Swapping side chains on a minibinder against a DUF3806 domain

A phenylalanine on one of the target's helices stood out at this site, its ring surrounded by side chains from two binder helices. The target was a DUF3806 domain-containing protein from Desulfatibacillum, and the partner was an 83-residue minibinder. All structures and changes in binding described here were computed, and none was checked by measurement.

Target sequence: MIKNISESMKEYAEMAVQFAKNFFDADLDYSEDSLQKVDEVISAYRSGQVFDPKELTPEQEEDLWVFSKMIGGYVGEVIIRNLGGNWYTRKLDDLNLTIVLQIADQVEGSPPDMVFQCMTEPFRTVEAFYEEAKKSLSVH

Starting binder: EEEEEDDEDLYFSPEEFLALIRALAKELKGLKKAIKAEEEEDEEDSEDEEEKLQIRFAKKAIVLLRAYARQDLSELLEELEEQ

Folding the sequences together gives this model.
Amino acid sequence: MIKNISESMKEYAEMAVQFAKNFFDADLDYSEDSLQKVDEVISAYRSGQVFDPKELTPEQEEDLWVFSKMIGGYVGEVIIRNLGGNWYTRKLDDLNLTIVLQIADQVEGSPPDMVFQCMTEPFRTVEAFYEEAKKSLSVH
Amino acid sequence: EEEEEDDEDLYFSPEEFLALIRALAKELKGLKKAIKAEEEEDEEDSEDEEEKLQIRFAKKAIVLLRAYARQDLSELLEELEEQ
């Protein structure tokens, strides 16, 4: 089955909704306010992980990326509904790509990469990422 | 144009993954009920055990999603190469 990145990310977003509901009792409704609940889910999931961010095994890193794509898909879909934007990919090398959400000509970011940073770095939140996207769209 | 709905027996469709999440959730609910019945004397121990169980099941869901994510990446890379 051949898919484009937009279909993939929408599917990941729906998986995130069910994941949050069934394992964290969080109702994700694609509203801006739900991003607070996303940060709570990330924090809870992270608290149960036993890993060293500087020494991830290949399996740990792969599973963190899976989680990050799933949650990042949801975050990106919230951005699209409220701020606009389109998904696309950039090829990194023959085996890898970066998933990007472009919300304006010079405003883009990677919600999956941001979620991964939330899992591996202190003081990173999805809410802050969203607020930066809104600031970047301000024209004066 | 070509649709191959059943060519990957080792991978799950989005609908199949969602069904597996719901099945894991039902199992989790049953185990949480058993934990409560076993540890009624100390509610703090029961709540800690339930939280650990919830995270364990969340990890199981991510492991199941791994196969789907690998197939999805392969398809996206193939699409890029055909352009």
């Amino acid at each position: 089955m051949i898919k484009n990145i937009s279909e993939s990310m929408k599917e990941y977003a729906e998986m995130a909704v069910q994941f949050a509901k069934n394992f964290f009792d969080a109702d994700l409704d694609y509203s801006e306010d739900s991003l607070q609940k996303v940060d709570e889910v990330i924090s809870a999931y992270r608290s149960g992980q036993v890993f060293d961010p500087k020494e991830l095994t290949p399996e740990q890193e792969e599973d963190l990326w899976v989680f990050s794509k799933m949650i990042g898909g949801y975050v990106g879909e919230v951005i699209i509904r409220n701020l606009g934007g389109n998904w696309y990919t950039r090829k990194l090398d023959d085996l890898n790509l970066t998933i990007v959400l472009q919300i304006a000509d010079q405003v883009e970011g990677s919600p999956p990469d941001m979620v991964f940073q939330c899992m591996t770095e202190p003081f990173r939140t999805v809410e802050a990422f969203y607020e930066e996207a809104k600031k970047s769209l301000s024209v004066h | 144009e070509e649709e191959e709905e059943d060519d990957e027996d080792l991978y799950f469709s989005p609908e199949e993954f969602l069904a597996l999440i719901r099945a894991l959730a039902k199992e989790l609910k049953g185990l949480k009920k058993a934990i409560k019945a076993e540890e009624e004397e100390d509610e703090e121990d029961s709540e800690d055990e339930e939280e650990k169980l919830q995270i364990r099941f969340a990890k199981k869901a991510i492991v199941l999603l791994r196969a789907y994510a690998r197939q999805d990446l392969s398809e996206l890379l193939e699409e890029l190469e055909e352009q």

That ring, target Phe23, formed a hydrophobic surface with Tyr12, Met15, Phe19, Phe24, Tyr45, Val66 and Met70, bordered by polar and charged residues. The binder's second and third helices lay across it. Each step swapped binder residues in the working design, the best one so far, and was judged against it.

Step 1. Ala25→Gly was predicted to strengthen binding. The alanine, on the second helix, had rested against target Asn22, whereas glycine only grazed Asn22 and Phe23. Elsewhere, binder Ile55 gained target Phe24, and binder Leu76 left target Asn4. Removing the methyl may have let the helices settle differently, despite glycine's usual cost to helix stability. The swap was kept.

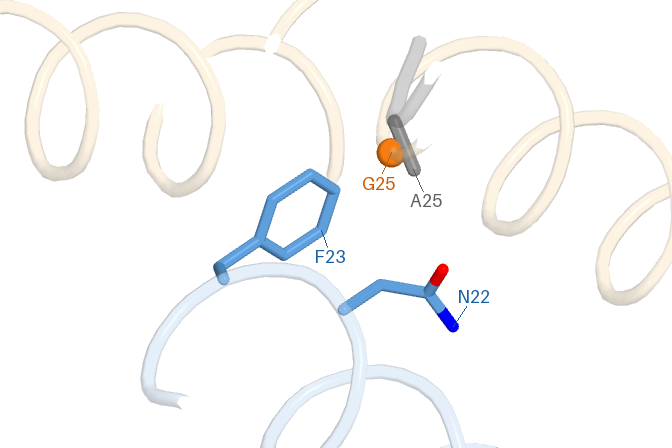
Ala25→Gly beside target Asn22 and Phe23, with the old side chain in gray, the new one in orange and target residues in blue. These views use one predicted model apiece and draw its polar contacts as dashes; the description keeps to bonds found in a majority of the models.

Step 2. Leu28→Val, Leu65→Arg and Leu73→Ile together ranked far worse and were dropped. The leucines had covered target Phe23, the Tyr12/Met15/Val66/Met70 patch and Leu97, respectively. The variant could not be placed reliably on the target, so its contacts were unknown. Burying arginine's charge in that oily patch was a plausible cause, but was not tested alone.

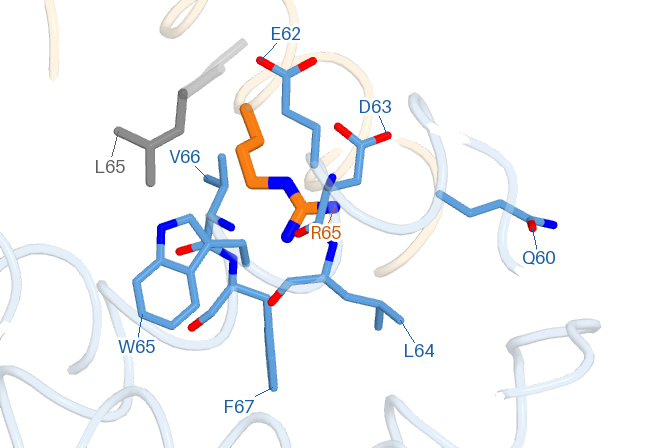
Leu65→Arg near target Glu62, Asp63, Trp65, Val66 and Phe67, with the variant laid onto the earlier design's pose.

Step 3. Leu18→Val outperformed the working design in silico. Leucine had touched target Met15 and Gln18, and the shorter valine kept only Gln18. Binder Arg22 now hydrogen-bonded to Gln18, perhaps because valine left it room, although binder Leu65 lost target Tyr12 and Met70. Valine was carried forward.

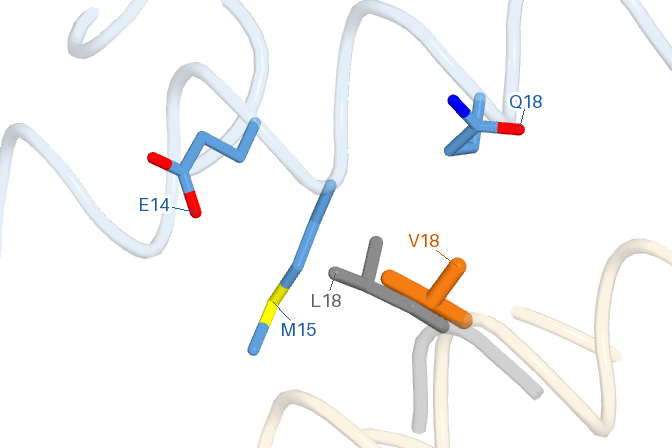
Leu18→Val with target Glu14, Met15 and Gln18.

Step 4. Asp72→Ile was predicted to be tolerated, ranking about the same. Aspartate, on the third helix, had made a salt bridge with target Lys3 and a hydrogen bond to Ser8. Isoleucine merely leaned on Ser8, and binder Tyr68 also lost its bond to Lys3. These polar links apparently added little net benefit, perhaps because water competed for them. Aspartate stayed.

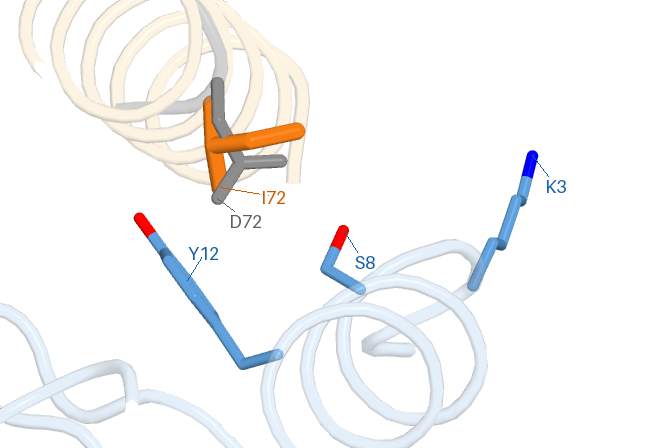
Asp72→Ile with target Lys3, Ser8 and Tyr12.

Step 5. Combining Ile55→Ala, Leu65→Phe and Glu79→Pro was predicted to impair binding severely. Alanine retained target Gly48 but lost Phe24. Phenylalanine added target Tyr12 and Met70 to leucine's Met15 and Val66, while proline gave up target Ile2. Lost packing, crowding by the ring or a proline-disrupted third helix could each have contributed. All were discarded.

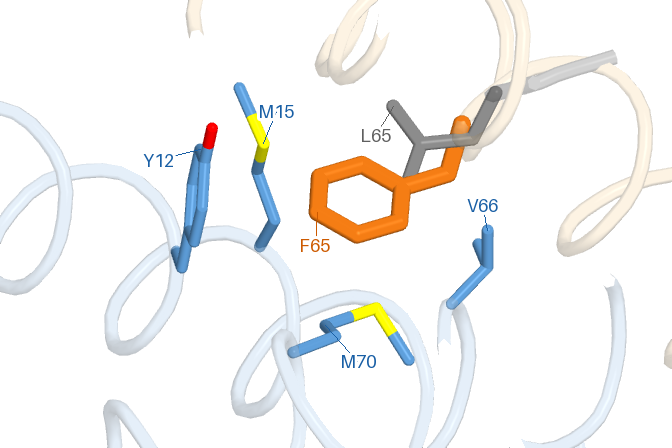
Leu65→Phe among target Tyr12, Met15, Val66 and Met70.

Step 6. Phe57→Trp, Arg70→Met and Glu79→Lys also ranked far worse as a set. Tryptophan still met target Phe23 and lysine still met Ile2, but neutral methionine could not keep arginine's salt bridge to target Glu62. That loss and the bulkier ring were both suspects, and the working design stood.

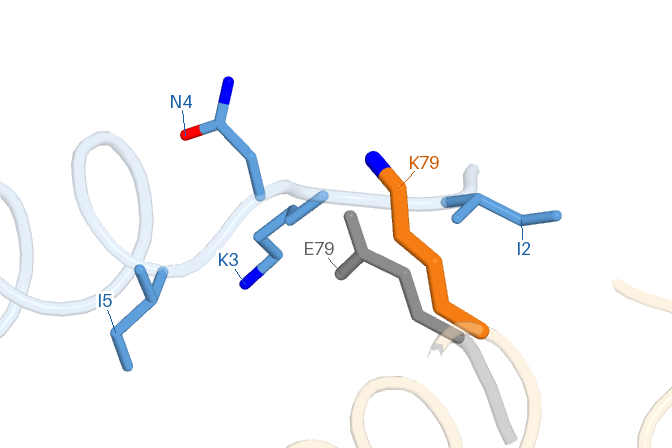
Glu79→Lys near target Ile2, Lys3, Asn4 and Ile5.

Step 7. Arg22→Glu was predicted to weaken binding. Arginine's hydrogen bond to target Gln18 disappeared, and the shorter glutamate only brushed Gln18 and Asn22. This suggested that a long hydrogen-bond donor suited this edge of the site, and arginine was retained.

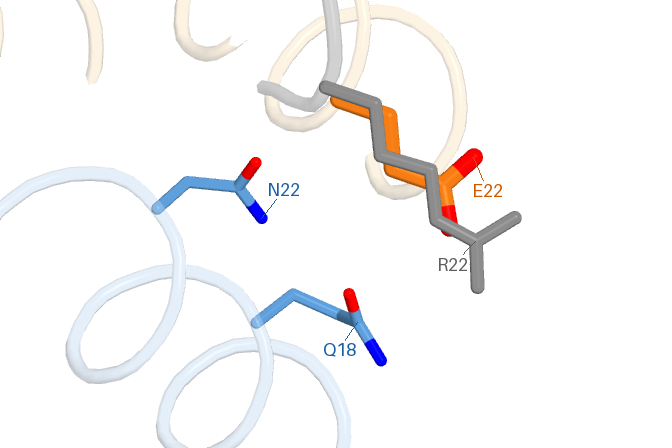
Arg22→Glu beside target Gln18 and Asn22.

Step 8. Phe57→Leu underperformed in silico and was set aside. Both side chains lay against target Phe23, and no other contact changed, so the contacts alone did not explain the result. A flat aromatic ring may simply have fitted Phe23 better than a branched aliphatic chain.

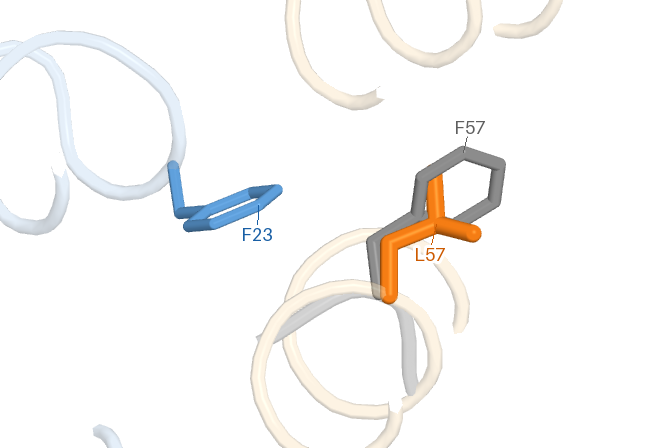
Phe57→Leu against target Phe23.

Step 9. With Ala58→Met, Arg70→Glu and Leu73→Met, the design ranked worse. Met58 met the same target rings as alanine (Phe19, Phe23, Phe24 and Tyr45), and Met73 kept target Leu97. Glu70 lost the bridge to target Glu62, whose charge it now shared. Binder Leu24 also left Phe23, and binder Lys59 left Tyr45 and Gln49, possibly through crowding at position 58. The causes could not be separated, and nothing was kept.

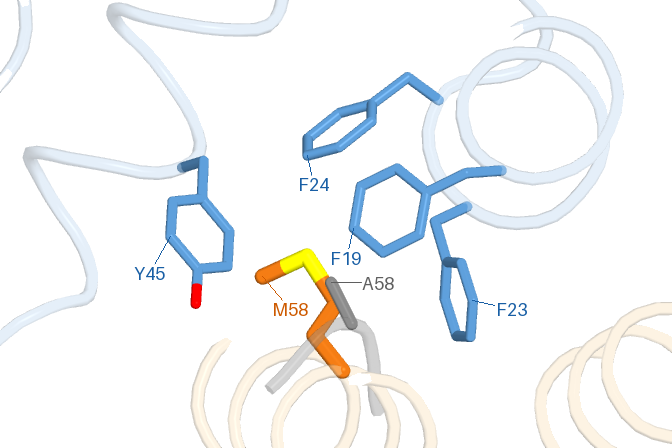
Ala58→Met among target Phe19, Phe23, Phe24 and Tyr45.

Step 10. Val18→Gly was predicted to be damaging. Glycine scarcely reached target Gln18, and binder Arg22 lost its hydrogen bond there. With leucine also ranking below valine, position 18 seemed to need enough side chain to support Gln18 without obstructing the arginine. Valine remained.

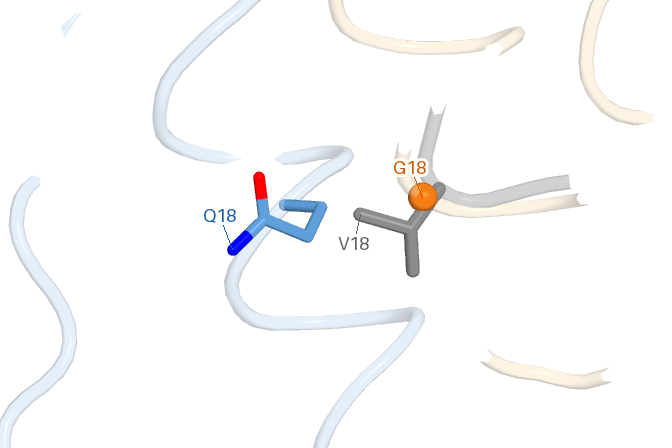
Val18→Gly beside target Gln18.

Step 11. Arg66→Lys, Glu75→His and Leu76→Met were jointly predicted to weaken binding and were not adopted. Lysine preserved the contact with target Glu62 and the bridge to Asp63, and added Val66. Histidine lost a marginal touch on the target's N-terminus, while methionine added target Leu97 to Ile5. Binder Ile62 slipped off target Met70, among other shifts, but no clear culprit emerged.

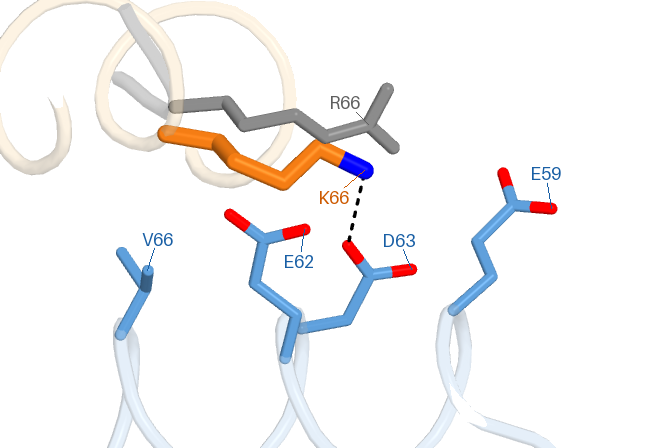
Arg66→Lys with target Glu59, Glu62, Asp63 and Val66.

Step 12. Phe17→Tyr, Glu51→Arg and Leu73→Asp together were predicted to improve binding. Tyrosine stayed on target Met15, and neither residue at position 51 held a lasting contact. Aspartate traded packing on target Leu97 for a salt bridge with Lys69, and binder Leu65 regained target Tyr12. The new charge pair was an attractive explanation, though no swap was isolated. All three entered the working design.

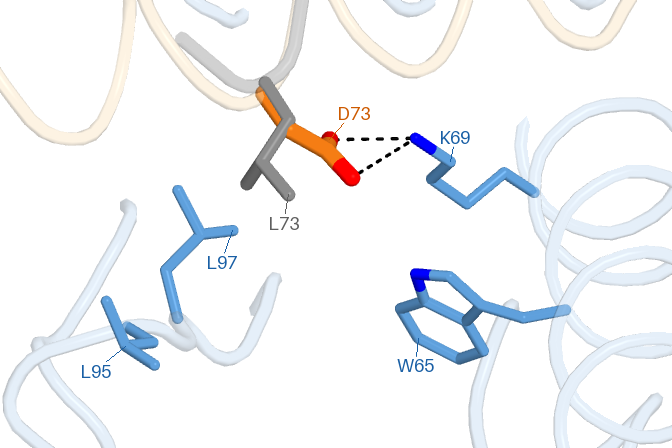
Leu73→Asp near target Trp65, Lys69, Leu95 and Leu97.

Step 13. Leu76→Phe left the ranking about level. The ring reached beyond target Ile5 to Met1, Asn4 and Ser8. Binder Asp72 and Asp73 gained hydrogen bonds to target Tyr12 and Trp65, respectively, but Asp72 lost its bridge to Lys3. Gains and losses may have cancelled, and leucine stayed.

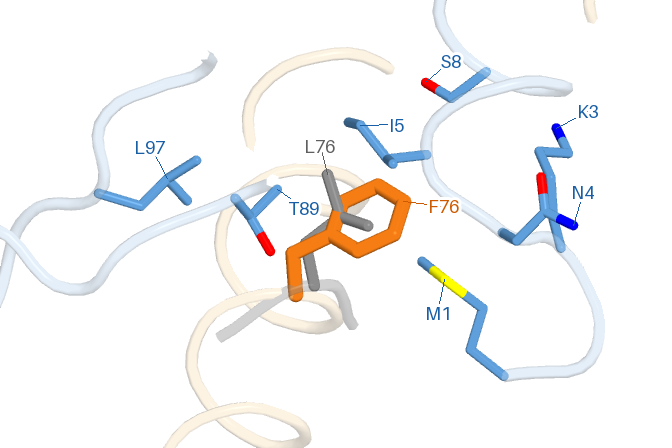
Leu76→Phe near target Met1, Lys3, Asn4, Ile5 and Ser8.

Step 14. Arg66→Lys, now alone, was predicted to be tolerated without gain. Lysine bridged target Glu62 as well as arginine's partner Asp63, while binder Glu8 came near the like-charged target Glu59. Either positive residue seemed to suit this acidic pair, hinting that the other swaps lay behind the decline in step 11. Arginine was retained.

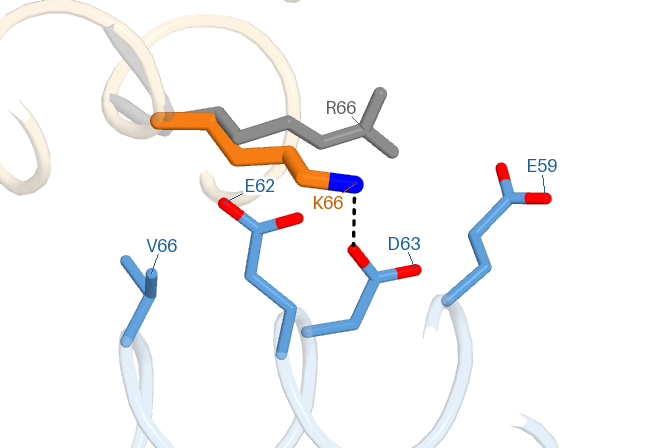
Arg66→Lys facing target Glu59, Glu62, Asp63 and Val66.

Step 15. Leu24→Lys ranked about the same and was not carried forward. Lysine lay against target Phe23 as leucine had, presumably using its hydrocarbon stem and leaving its charge in water. Binder Arg51 and Leu80 picked up target Ala44 and Leu97, respectively, while binder Glu81 lost a bridge to target Lys91.

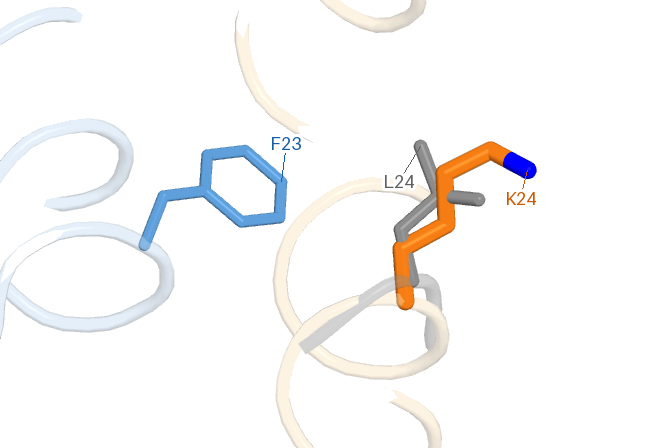
Leu24→Lys against target Phe23.

Step 16. Ala58→Phe was predicted to impair binding. The ring kept alanine's aromatic partners and added target Ala44. However, binder Ile21 lost target Phe19, and binder Arg22 and Lys32 lost their links to target Gln18 and Asp25. The extra bulk probably nudged the second helix away, a reading consistent with the methionine variant in step 9. Alanine stayed.

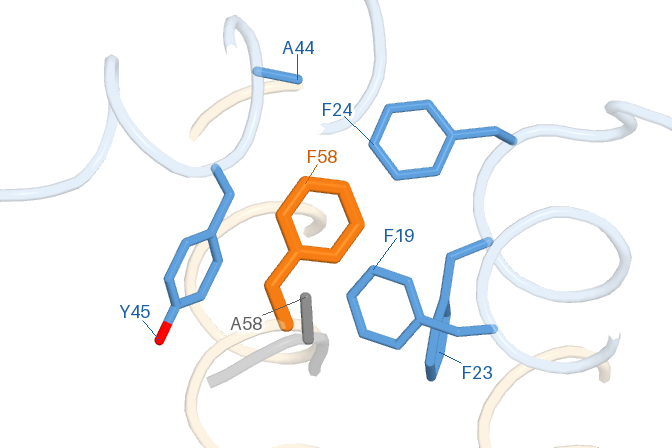
Ala58→Phe among target Phe19, Phe23, Phe24, Ala44 and Tyr45.

The best design was the one from step 12, carrying Phe17→Tyr, Leu18→Val, Ala25→Gly, Glu51→Arg and Leu73→Asp. It ranked far better than the start, with a confidently predicted interface.

Final binder: EEEEEDDEDLYFSPEEYVALIRALGKELKGLKKAIKAEEEEDEEDSEDEERKLQIRFAKKAIVLLRAYARQDDSELLEELEEQ

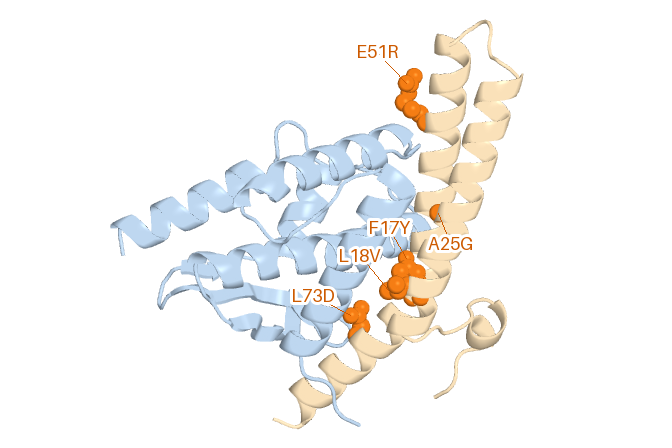
The final complex, with the target in pale blue, the binder in pale orange and side chains that differ from the start as orange spheres.

For this target, the predictions favored a close-fitting hydrophobic center. Binder Ile21, Leu28, Phe57 and Ala61 surrounded target Phe23, with phenylalanine preferred over leucine at 57. Alanine suited the aromatic cluster at 58, while binder Ile62 and Leu65 covered target Val66 and Met70. On the second helix, glycine at 25, valine at 18 and arginine at 22 did best around target Asn22 and Gln18.

At the rim, the favored design paired opposite charges: binder positions 66 and 70 were positive beside target Asp63 and Glu62, and binder Asp73 faced target Lys69, although 70 and 73 were never changed alone. Positions 24, 72 and 76 each accepted a quite different side chain. The predictions argued against bulk at 58, glycine at 18 and glutamate at 22. Less directly, from combined swaps, they cautioned against arginine or phenylalanine at 65, losing the positive charge at 70, and proline in the third helix.